A methionine sits on one of the strands of this site, in company with two tyrosines, a glutamine and a run of three serines, so a binder meets both greasy and hydrogen-bonding surface. The target is a T9SS type A sorting domain-containing protein from an unclassified Chryseobacterium, possibly just one domain of it, and the binder is a nanobody.

Target: MQLNAVNSLEVKSVEIDGGFSVYPNPVKELLYVKASGDISEFHIYNFVGQKIHSEKNTSKTPQLNVAHLPSGNYMLQLIYKNGNSSSVRFIKE

Starting nanobody: QVQLVESGGGLVQAEGSLRLSCLVSGDDSLWFELGWYRQAPGKQREFVARIDDHDHPYYADSVRGRFTISKDNSKKTLYLQMGSLQPEDTAVYYCRLDGLDHYWGQGTQVTVSS

The two are predicted to dock like this:
């Protein structure tokens, strides 16, 4: 029961890997990522679907510096070490 | 809106093969990835395979070497060729499209008998 309530913050991570979230959203400079699985990589796509950033994860508490991105809507994709992926939209101020 | 319809499931003997199909109707005009997931009775849905927007395939360790994911963009169809099937592969298999939104099919049952 509580899993359903907790994971409503993310569009799709609930059913596969127990959930992930990003904050703050909207974000100005640093985007923090909380996920239940081991993350291998981060990819950021702009609104038209172009991959604008790719980064290997080196931390258990990952964060992404997005200060240089123009204001707008973006997609963060997580690649997990098991090969699965999940994504969430975020807003840059 | 996008709809996903799986087919090709059934009963097969261990060491057998099946090919699953997923017909994608509607269109996500932006970015998307396609994948296969499965759920055995009493277990959480798990990742099987995905193909990214540059046609690179990725597989769970449990199926690597036995399963092959592919797609035919002209037929808007995603495939999963499953070989060397074992009873542990018994599950409902789901097609997923992941883009700005995500979509699931209704699933197709695969049963592998020993």
């Amino acid at each position: 029961m509580q899993l359903n309530a907790v994971n409503s913050l993310e569009v799709k991570s609930v059913e596969i890997d127990g959930g992930f979230s990003v904050y703050p959203n909207p974000v100005k400079e640093l985007l923090y990522v909380k996920a239940s699985g081991d993350i291998s990589e981060f990819h950021i796509y702009n609104f038209v679907g172009q991959k604008i950033h790719s980064e290997k994860n080196t931390s258990k508490t990952p964060q992404l510096n997005v200060a240089h991105l123009p204001s707008g809507n973006y997609m963060l994709q997580l690649i997990y070490k098991n090969g699965n992926s999940s994504s969430v939209r975020f807003i840059k101020e | 809106q996008v709809q996903l319809v799986e087919s090709g499931g059934g009963l097969v003997q261990a060491e057998g093969s099946l090919r699953l199909s997923c017909l994608v109707s509607g269109d996500d005009s932006l970015w998307f990835e396609l994948g296969w997931y499965r759920q055995a009775p009493g277990k959480q849905r798990e990742f099987v395979a995905r193909i990214d927007d540059h046609d690179h395939p990725y597989y769970a360790d449990s199926v690597r070497g036995r399963f092959t994911i592919s797609k035919d963009n002209s037929k808007k169809t995603l495939y999963l060729q499953m070989g060397s099937l074992q009873p542990e592969d018994t599950a409902v298999y789901y097609c997923r499209l992941d883009g700005l939104d995500h979509y699931w099919g209704q699933g197709t049952q695969v049963t592998v008998s020993s």

Every structure and outcome here is a computed prediction, and real binding may differ. Numbering runs sequentially along each chain, without an antibody numbering scheme. Mutations are always in the binder, and each variant is built on and compared with the best design so far, which I call the template.

At the outset, the binder's framework leans on target I16, G83 and N84. Its CDR loops touch target V48, Q77, G83, S85 and S87.

Next to the starting design, the L30M/D98E/L100W variant is predicted to bind better. In CDR3, L100 only grazes target F47 and M75, whereas W100 lies against N46, F47, N73, Y74, M75 and R89, and its backbone hydrogen bonds to R89. E98 keeps the hydrogen bond to target S87 and adds packing there. In CDR1, M30 reaches target F47 as well as V48. The broad indole ring is a tempting explanation, but the pose shifts and no mutation is isolated. All three are carried forward.

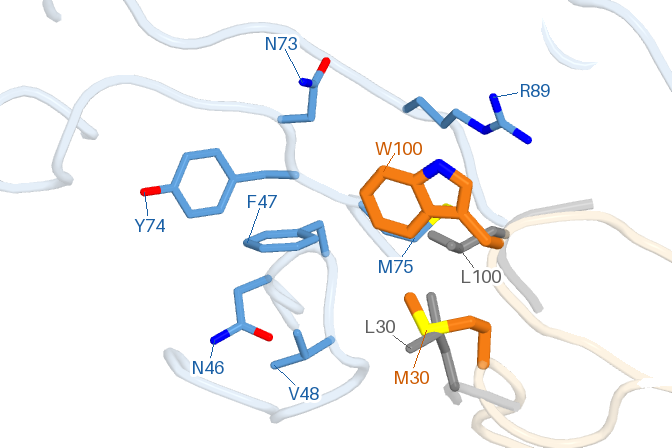
L100W and L30M beside target N46, F47, V48, N73, Y74, M75 and R89, with old side chains gray, new ones orange and target residues blue. Throughout, dashed lines are the polar contacts of just the one model drawn; only those that persist from model to model count as bonds in the text.

With F32A/D53E/R96G in place, the binder is predicted to fall far short of the template, and no reliable pose emerges. F32 in CDR1 rests on target Y45, G49 and M75, while D53 in CDR2 and R96 in CDR3 make only glancing contacts. Stripping a ring down to a methyl could cost packing, though the blame can't be divided.

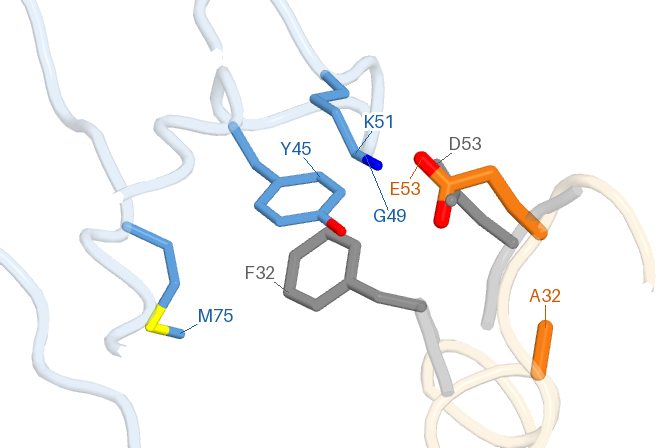
F32A and D53E overlaid on the template's pose, near target Y45, G49, K51 and M75.

The modelled interface after R96→M alone is plausibly less stable, with the binder's placement uncertain. R96 merely brushes target I16, so direct contacts don't explain the loss. Methionine keeps a long chain but gives up the charge and hydrogen bond donors.

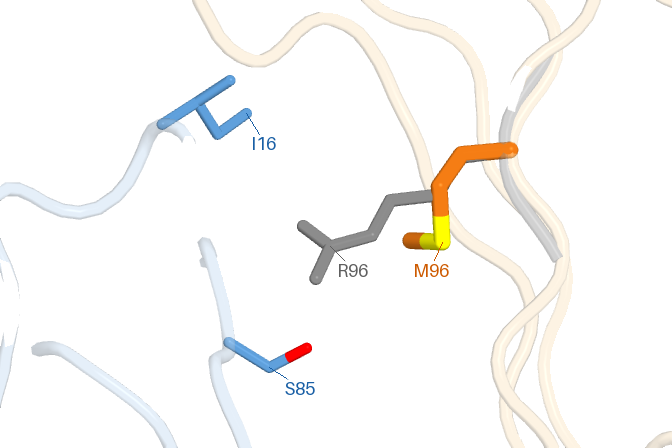
R96M overlaid on the template's pose, near target I16 and S85.

In the computed complex, the H102→S variant binds about as favorably as the template. Neither side chain holds a steady target contact from this CDR3 position, which fits the tie, although binder Y37 loses its packing on target I16. H102 stays.

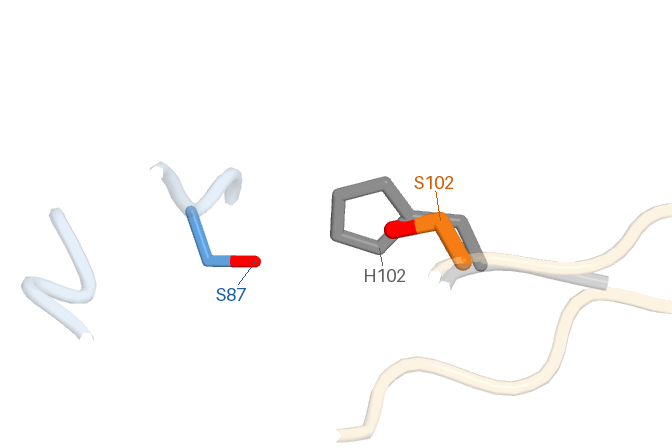
H102S near target S87.

Compared with the template, the R96→H variant is expected to bind worse and has no dependable pose. Histidine is polar but shorter and mostly neutral. Taken with methionine, this suggests that arginine's charge or reach matters more than its faint contact with target I16 implies.

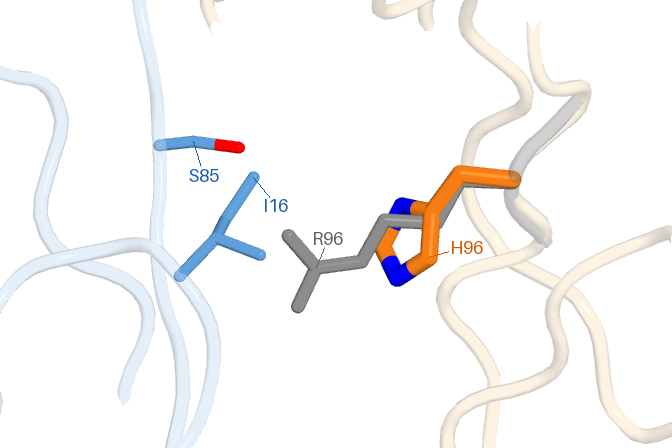
R96H overlaid on the template's pose, near target I16 and S85.

With E33→I in CDR1, the binder roughly matches the template in the prediction. A hydrogen bond to target Q77 gives way to packing on Y45, and the pose shifts. Binder D52 gains a salt bridge to target K51, and binder D53 engages Y45 and the K51 backbone. Meanwhile, binder Y37 loses its hydrogen bond to N84 and binder R50 its packing on S85. The trades seem to cancel, and the template is unchanged.

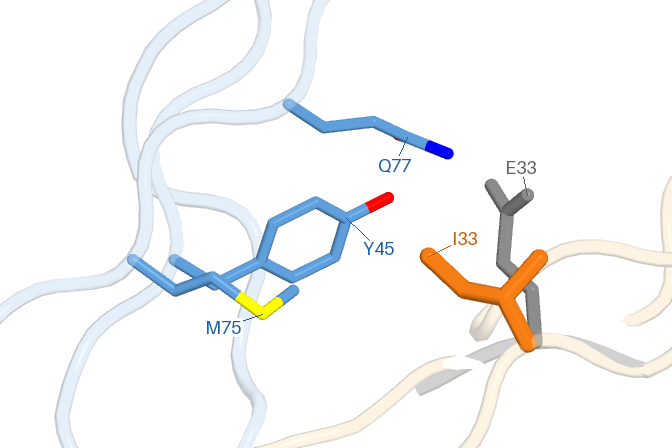
E33I near target Y45, M75 and Q77, with the old binder laid onto the new pose.

After E33→P/E98R/D101S, the modelled interface is plausibly far less stable, and the binder can't be placed with confidence. Three acids go at once: E33 bonded to target Q77, E98 to S87, and D101 of CDR3 paired with R89. The charge reversal or proline's constraint on the backbone could each contribute.

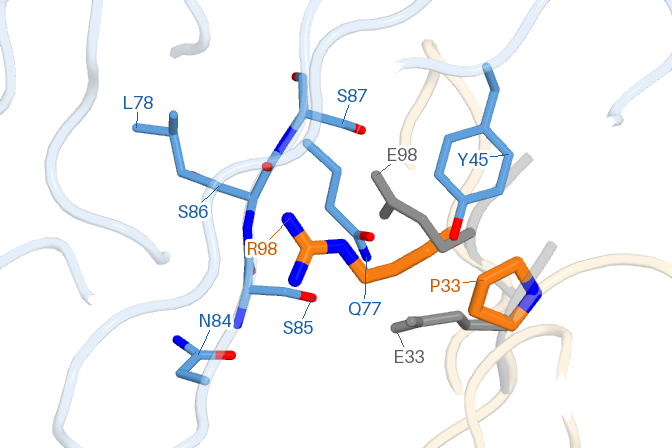
E98R and E33P overlaid on the template's pose, near target Y45, Q77, S85, S86 and S87.

In the computed complex, G99→V binds less favorably than the template and leaves the pose unresolved. G99 hardly touches target M75, but it lies between binder E98 and W100, both of which engage the target. A branched side chain may crowd that spot or disfavor a backbone shape that glycine allows.

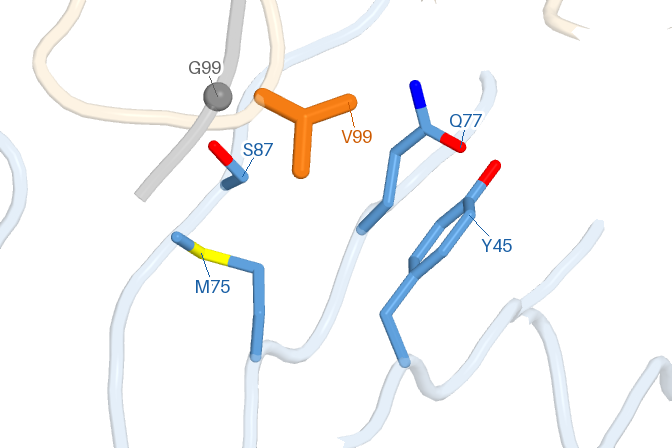
G99V overlaid on the template's pose, near target Y45, M75, Q77 and S87.

Next to the template, F32V/E33K/D101Y is predicted to bind much worse, with no trustworthy pose. It shrinks the side chain resting on target Y45, G49 and M75, reverses the charge facing Q77 and removes the acid paired with R89. Any or all of these could be responsible.

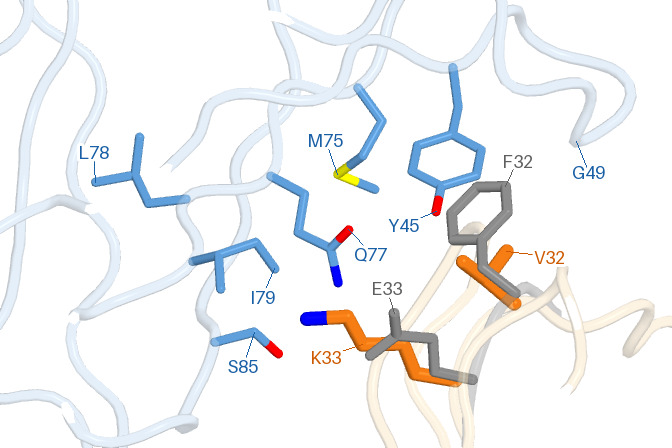
E33K and F32V overlaid on the template's pose, near target Y45, G49, M75, Q77 and S85.

With D101→T by itself, the binder is expected to perform about like the template. The salt bridge to target R89 fades to a marginal contact, while binder H102 picks up a hydrogen bond to target S87. The ion pair therefore looks dispensable, perhaps because the new bond compensates. D101 stays.

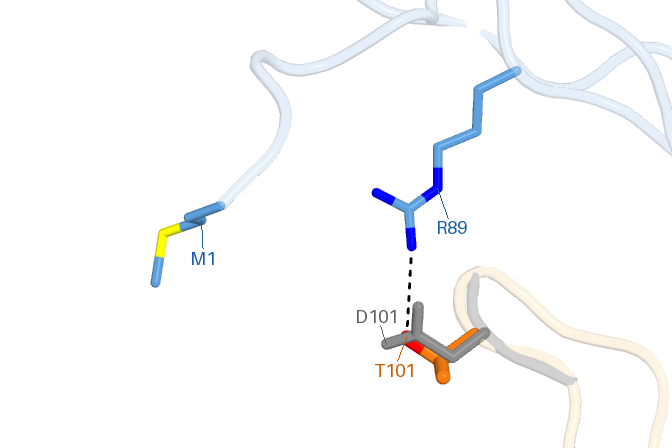
D101T near target M1 and R89.

The modelled interface after F32→L is plausibly more stable. Leucine keeps target Y45 and exchanges G49 and M75 for Q77. Elsewhere, binder M30 takes up packing on M75, binder R96 forms a salt bridge with target D17, and binder H102 bonds to the S87 backbone. A smaller but still sizeable hydrophobe may let its neighbors settle closer. L32 joins the template.

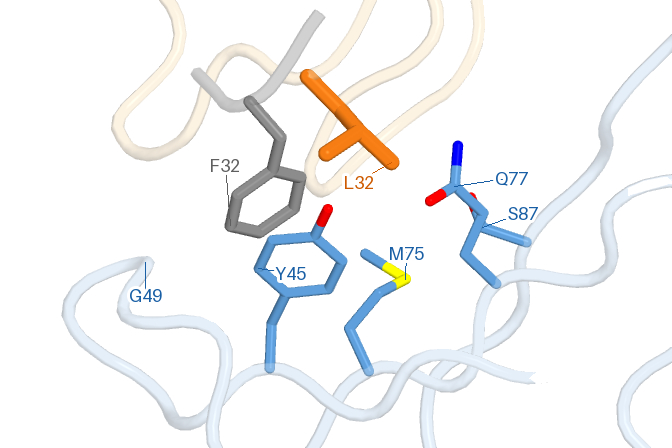
F32L among target Y45, G49, M75, Q77 and S87.

In the computed complex, R50→H binds far less favorably than the template, and no convincing pose is found. From CDR2, R50 hydrogen bonds to the backbone of target G83 and lies along N84 and S85. Histidine is probably too short to do both jobs.

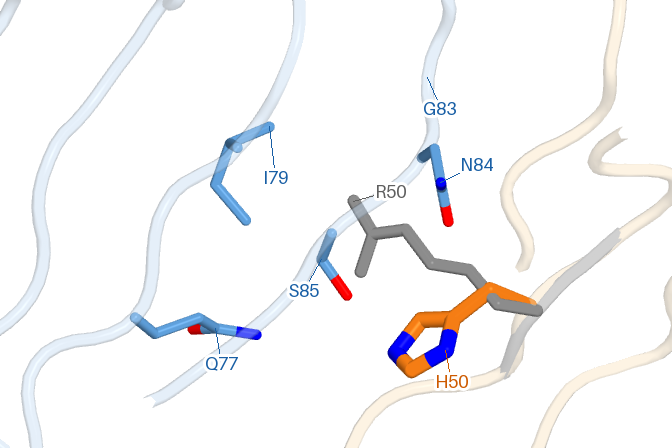
R50H overlaid on the template's pose, near target Q77, I79, G83, N84 and S85.

Against the template, the Y58→R variant is predicted to bind much worse, without a settled pose. Y58 in CDR2 only skims target G83, so its contacts don't account for such a drop. The ring may support the binder's own surface, or a new positive charge may be unwelcome.

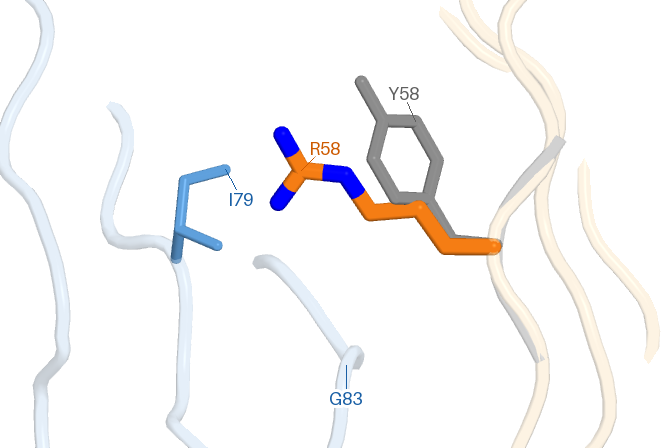
Y58R overlaid on the template's pose, near target I79 and G83.

With R50→L, the binder is predicted to underperform the template badly, and its position is uncertain. Leucine offers packing surface but no side-chain donor for the target G83 backbone. Together with histidine, it suggests that this position needs length and hydrogen bonding in one side chain.

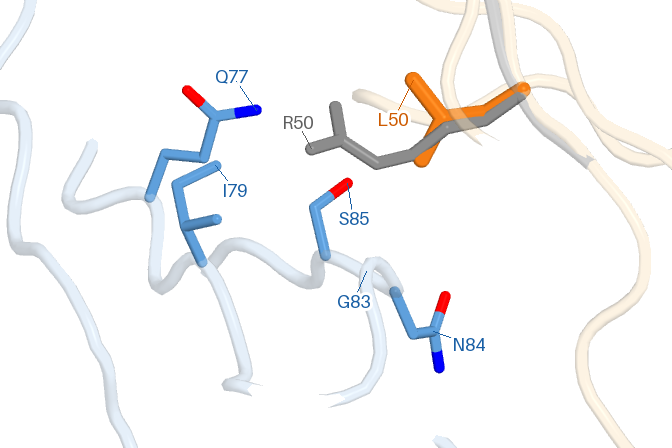
R50L overlaid on the template's pose, near target Q77, I79, G83, N84 and S85.

The modelled interface after G99→I is plausibly much less stable and lacks a reliable pose. The glycine now lightly touches target M75 and S87. Isoleucine branches near the backbone as valine does and is bulkier, so the same crowding or loop strain could apply.

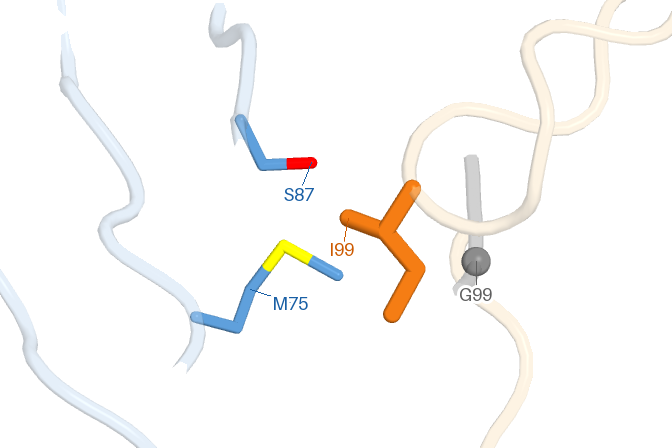
G99I overlaid on the template's pose, near target M75 and S87.

In the computed complex, E33→S binds far more favorably than the template. Glutamate's hydrogen bonds to target Q77 and S85 disappear, and serine scarcely touches S85. However, binder E98 now bonds to and packs against S85, and binder Y58 settles on target G83. Binder M30 lets go of target M75, and binder R96 and W104 lose their links to target D17.

My inference is that a small side chain leaves S85 free for E98. Since the uncharged isoleucine only tied on an earlier template, removing the acid may not be enough. S33 is carried forward.

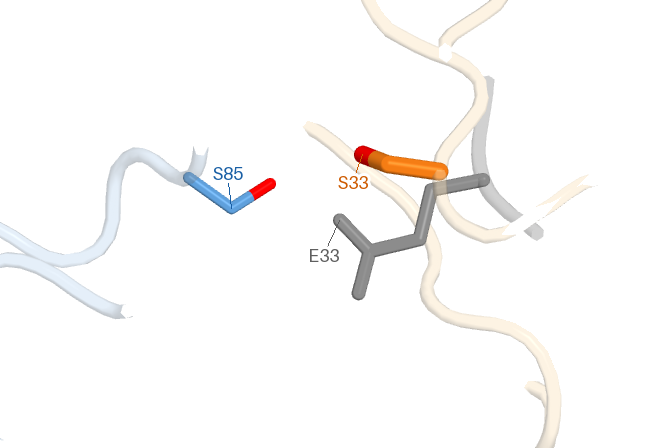
E33S near target S85, with the old binder laid onto the new pose.

Next to this template, the G99→N variant is expected to bind worse. It keeps a pose, with asparagine skimming target M75 and S87 just as glycine does, and binder L32 even gains packing on M75. The contacts don't explain the decline, but a polar replacement losing too points toward a need for glycine's small size or flexibility.

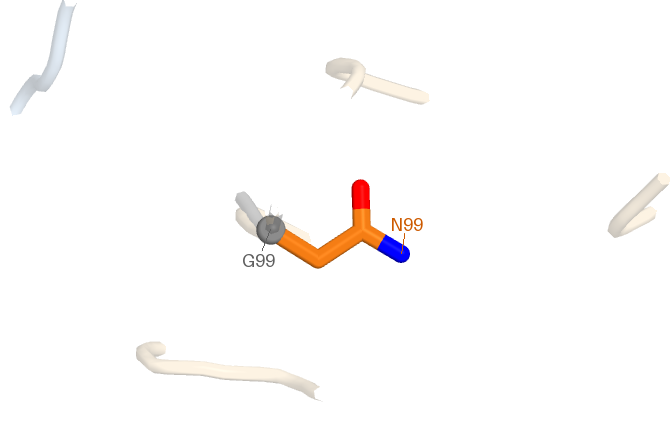
G99N, with no target residue close enough to be drawn.

With Y58H/Y59R/D101S in place, the binder is predicted to be about level with the template. H58 packs on target G83 as tyrosine does, and position 59 in CDR2 stays at the fringe of target N82. S101 gives up the salt bridge to target R89, echoing the threonine result. A flat ring may be what counts at 58. None of these is kept.

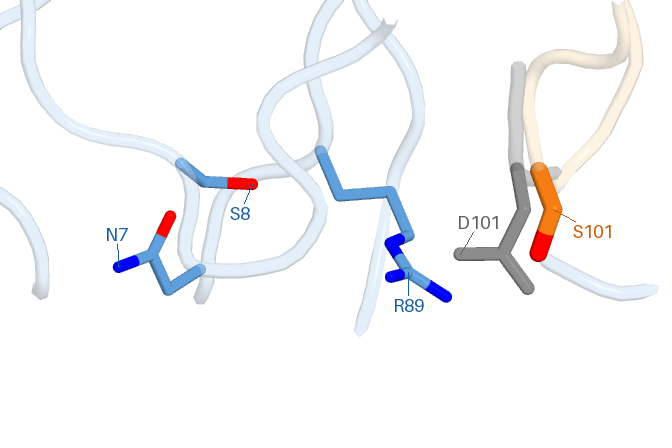
D101S near target N7, S8 and R89.

After R50F/W100F/D101L, the modelled interface is plausibly far less stable, with no credible pose. Position 50 loses its donors for target G83 and S85, position 100 offers a smaller ring to target F47, N73, Y74, M75 and R89, and position 101 loses its charge. The other R50 replacements are very costly on their own, so this says little about F100 or L101.

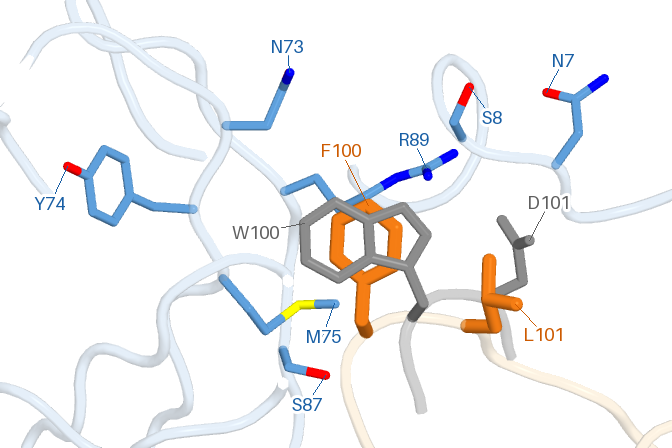
W100F and D101L overlaid on the template's pose, near target N73, Y74, M75, S87 and R89.

The best design overall is the E33→S variant, which carries L30M/F32L/E33S/D98E/L100W relative to the start. It is predicted to bind far better than the starting nanobody, with moderate confidence in the modelled interface.

Final nanobody: QVQLVESGGGLVQAEGSLRLSCLVSGDDSMWLSLGWYRQAPGKQREFVARIDDHDHPYYADSVRGRFTISKDNSKKTLYLQMGSLQPEDTAVYYCRLEGWDHYWGQGTQVTVSS

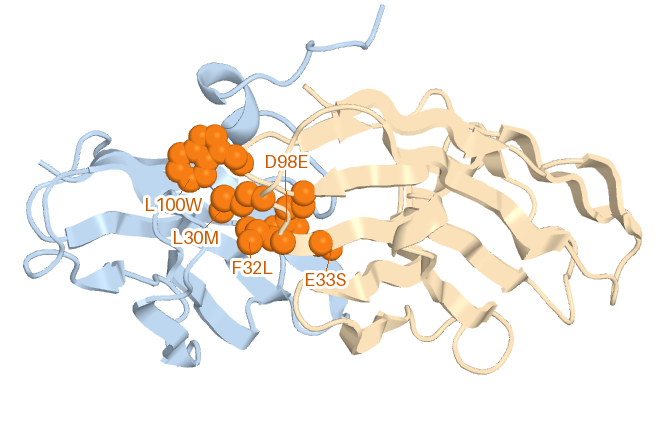
The whole final complex, with the target pale blue, the binder pale orange and the side chains that differ from the start as orange spheres.

For this target, the predictions favor a large aromatic at binder position 100, spread over target F47, N73, Y74, M75 and R89, and a glutamate at 98 bonding to target S85 and S87. Both arrive together with M30, which ends up on target G49, so their individual worth is unproven. In CDR1, the single mutations favor leucine at 32, against target Y45 and Q77, and a small serine at 33.

The stretch from target G83 to S87 calls for hydrogen bonds backed by packing. Binder R50 supplies both at G83 to S85, R96 bonds to the S85 backbone, and H102 meets S87. Binder rings do much of the remaining packing: Y58 on G83, F47 on G83 and N84, Y37 on N84 and I16, and W104 on I16.

The models argue against replacing binder R50 or R96, adding a side chain at G99, or putting arginine at 58. They are more relaxed about binder position 101, where a small polar residue does about as well as the aspartate paired with target R89.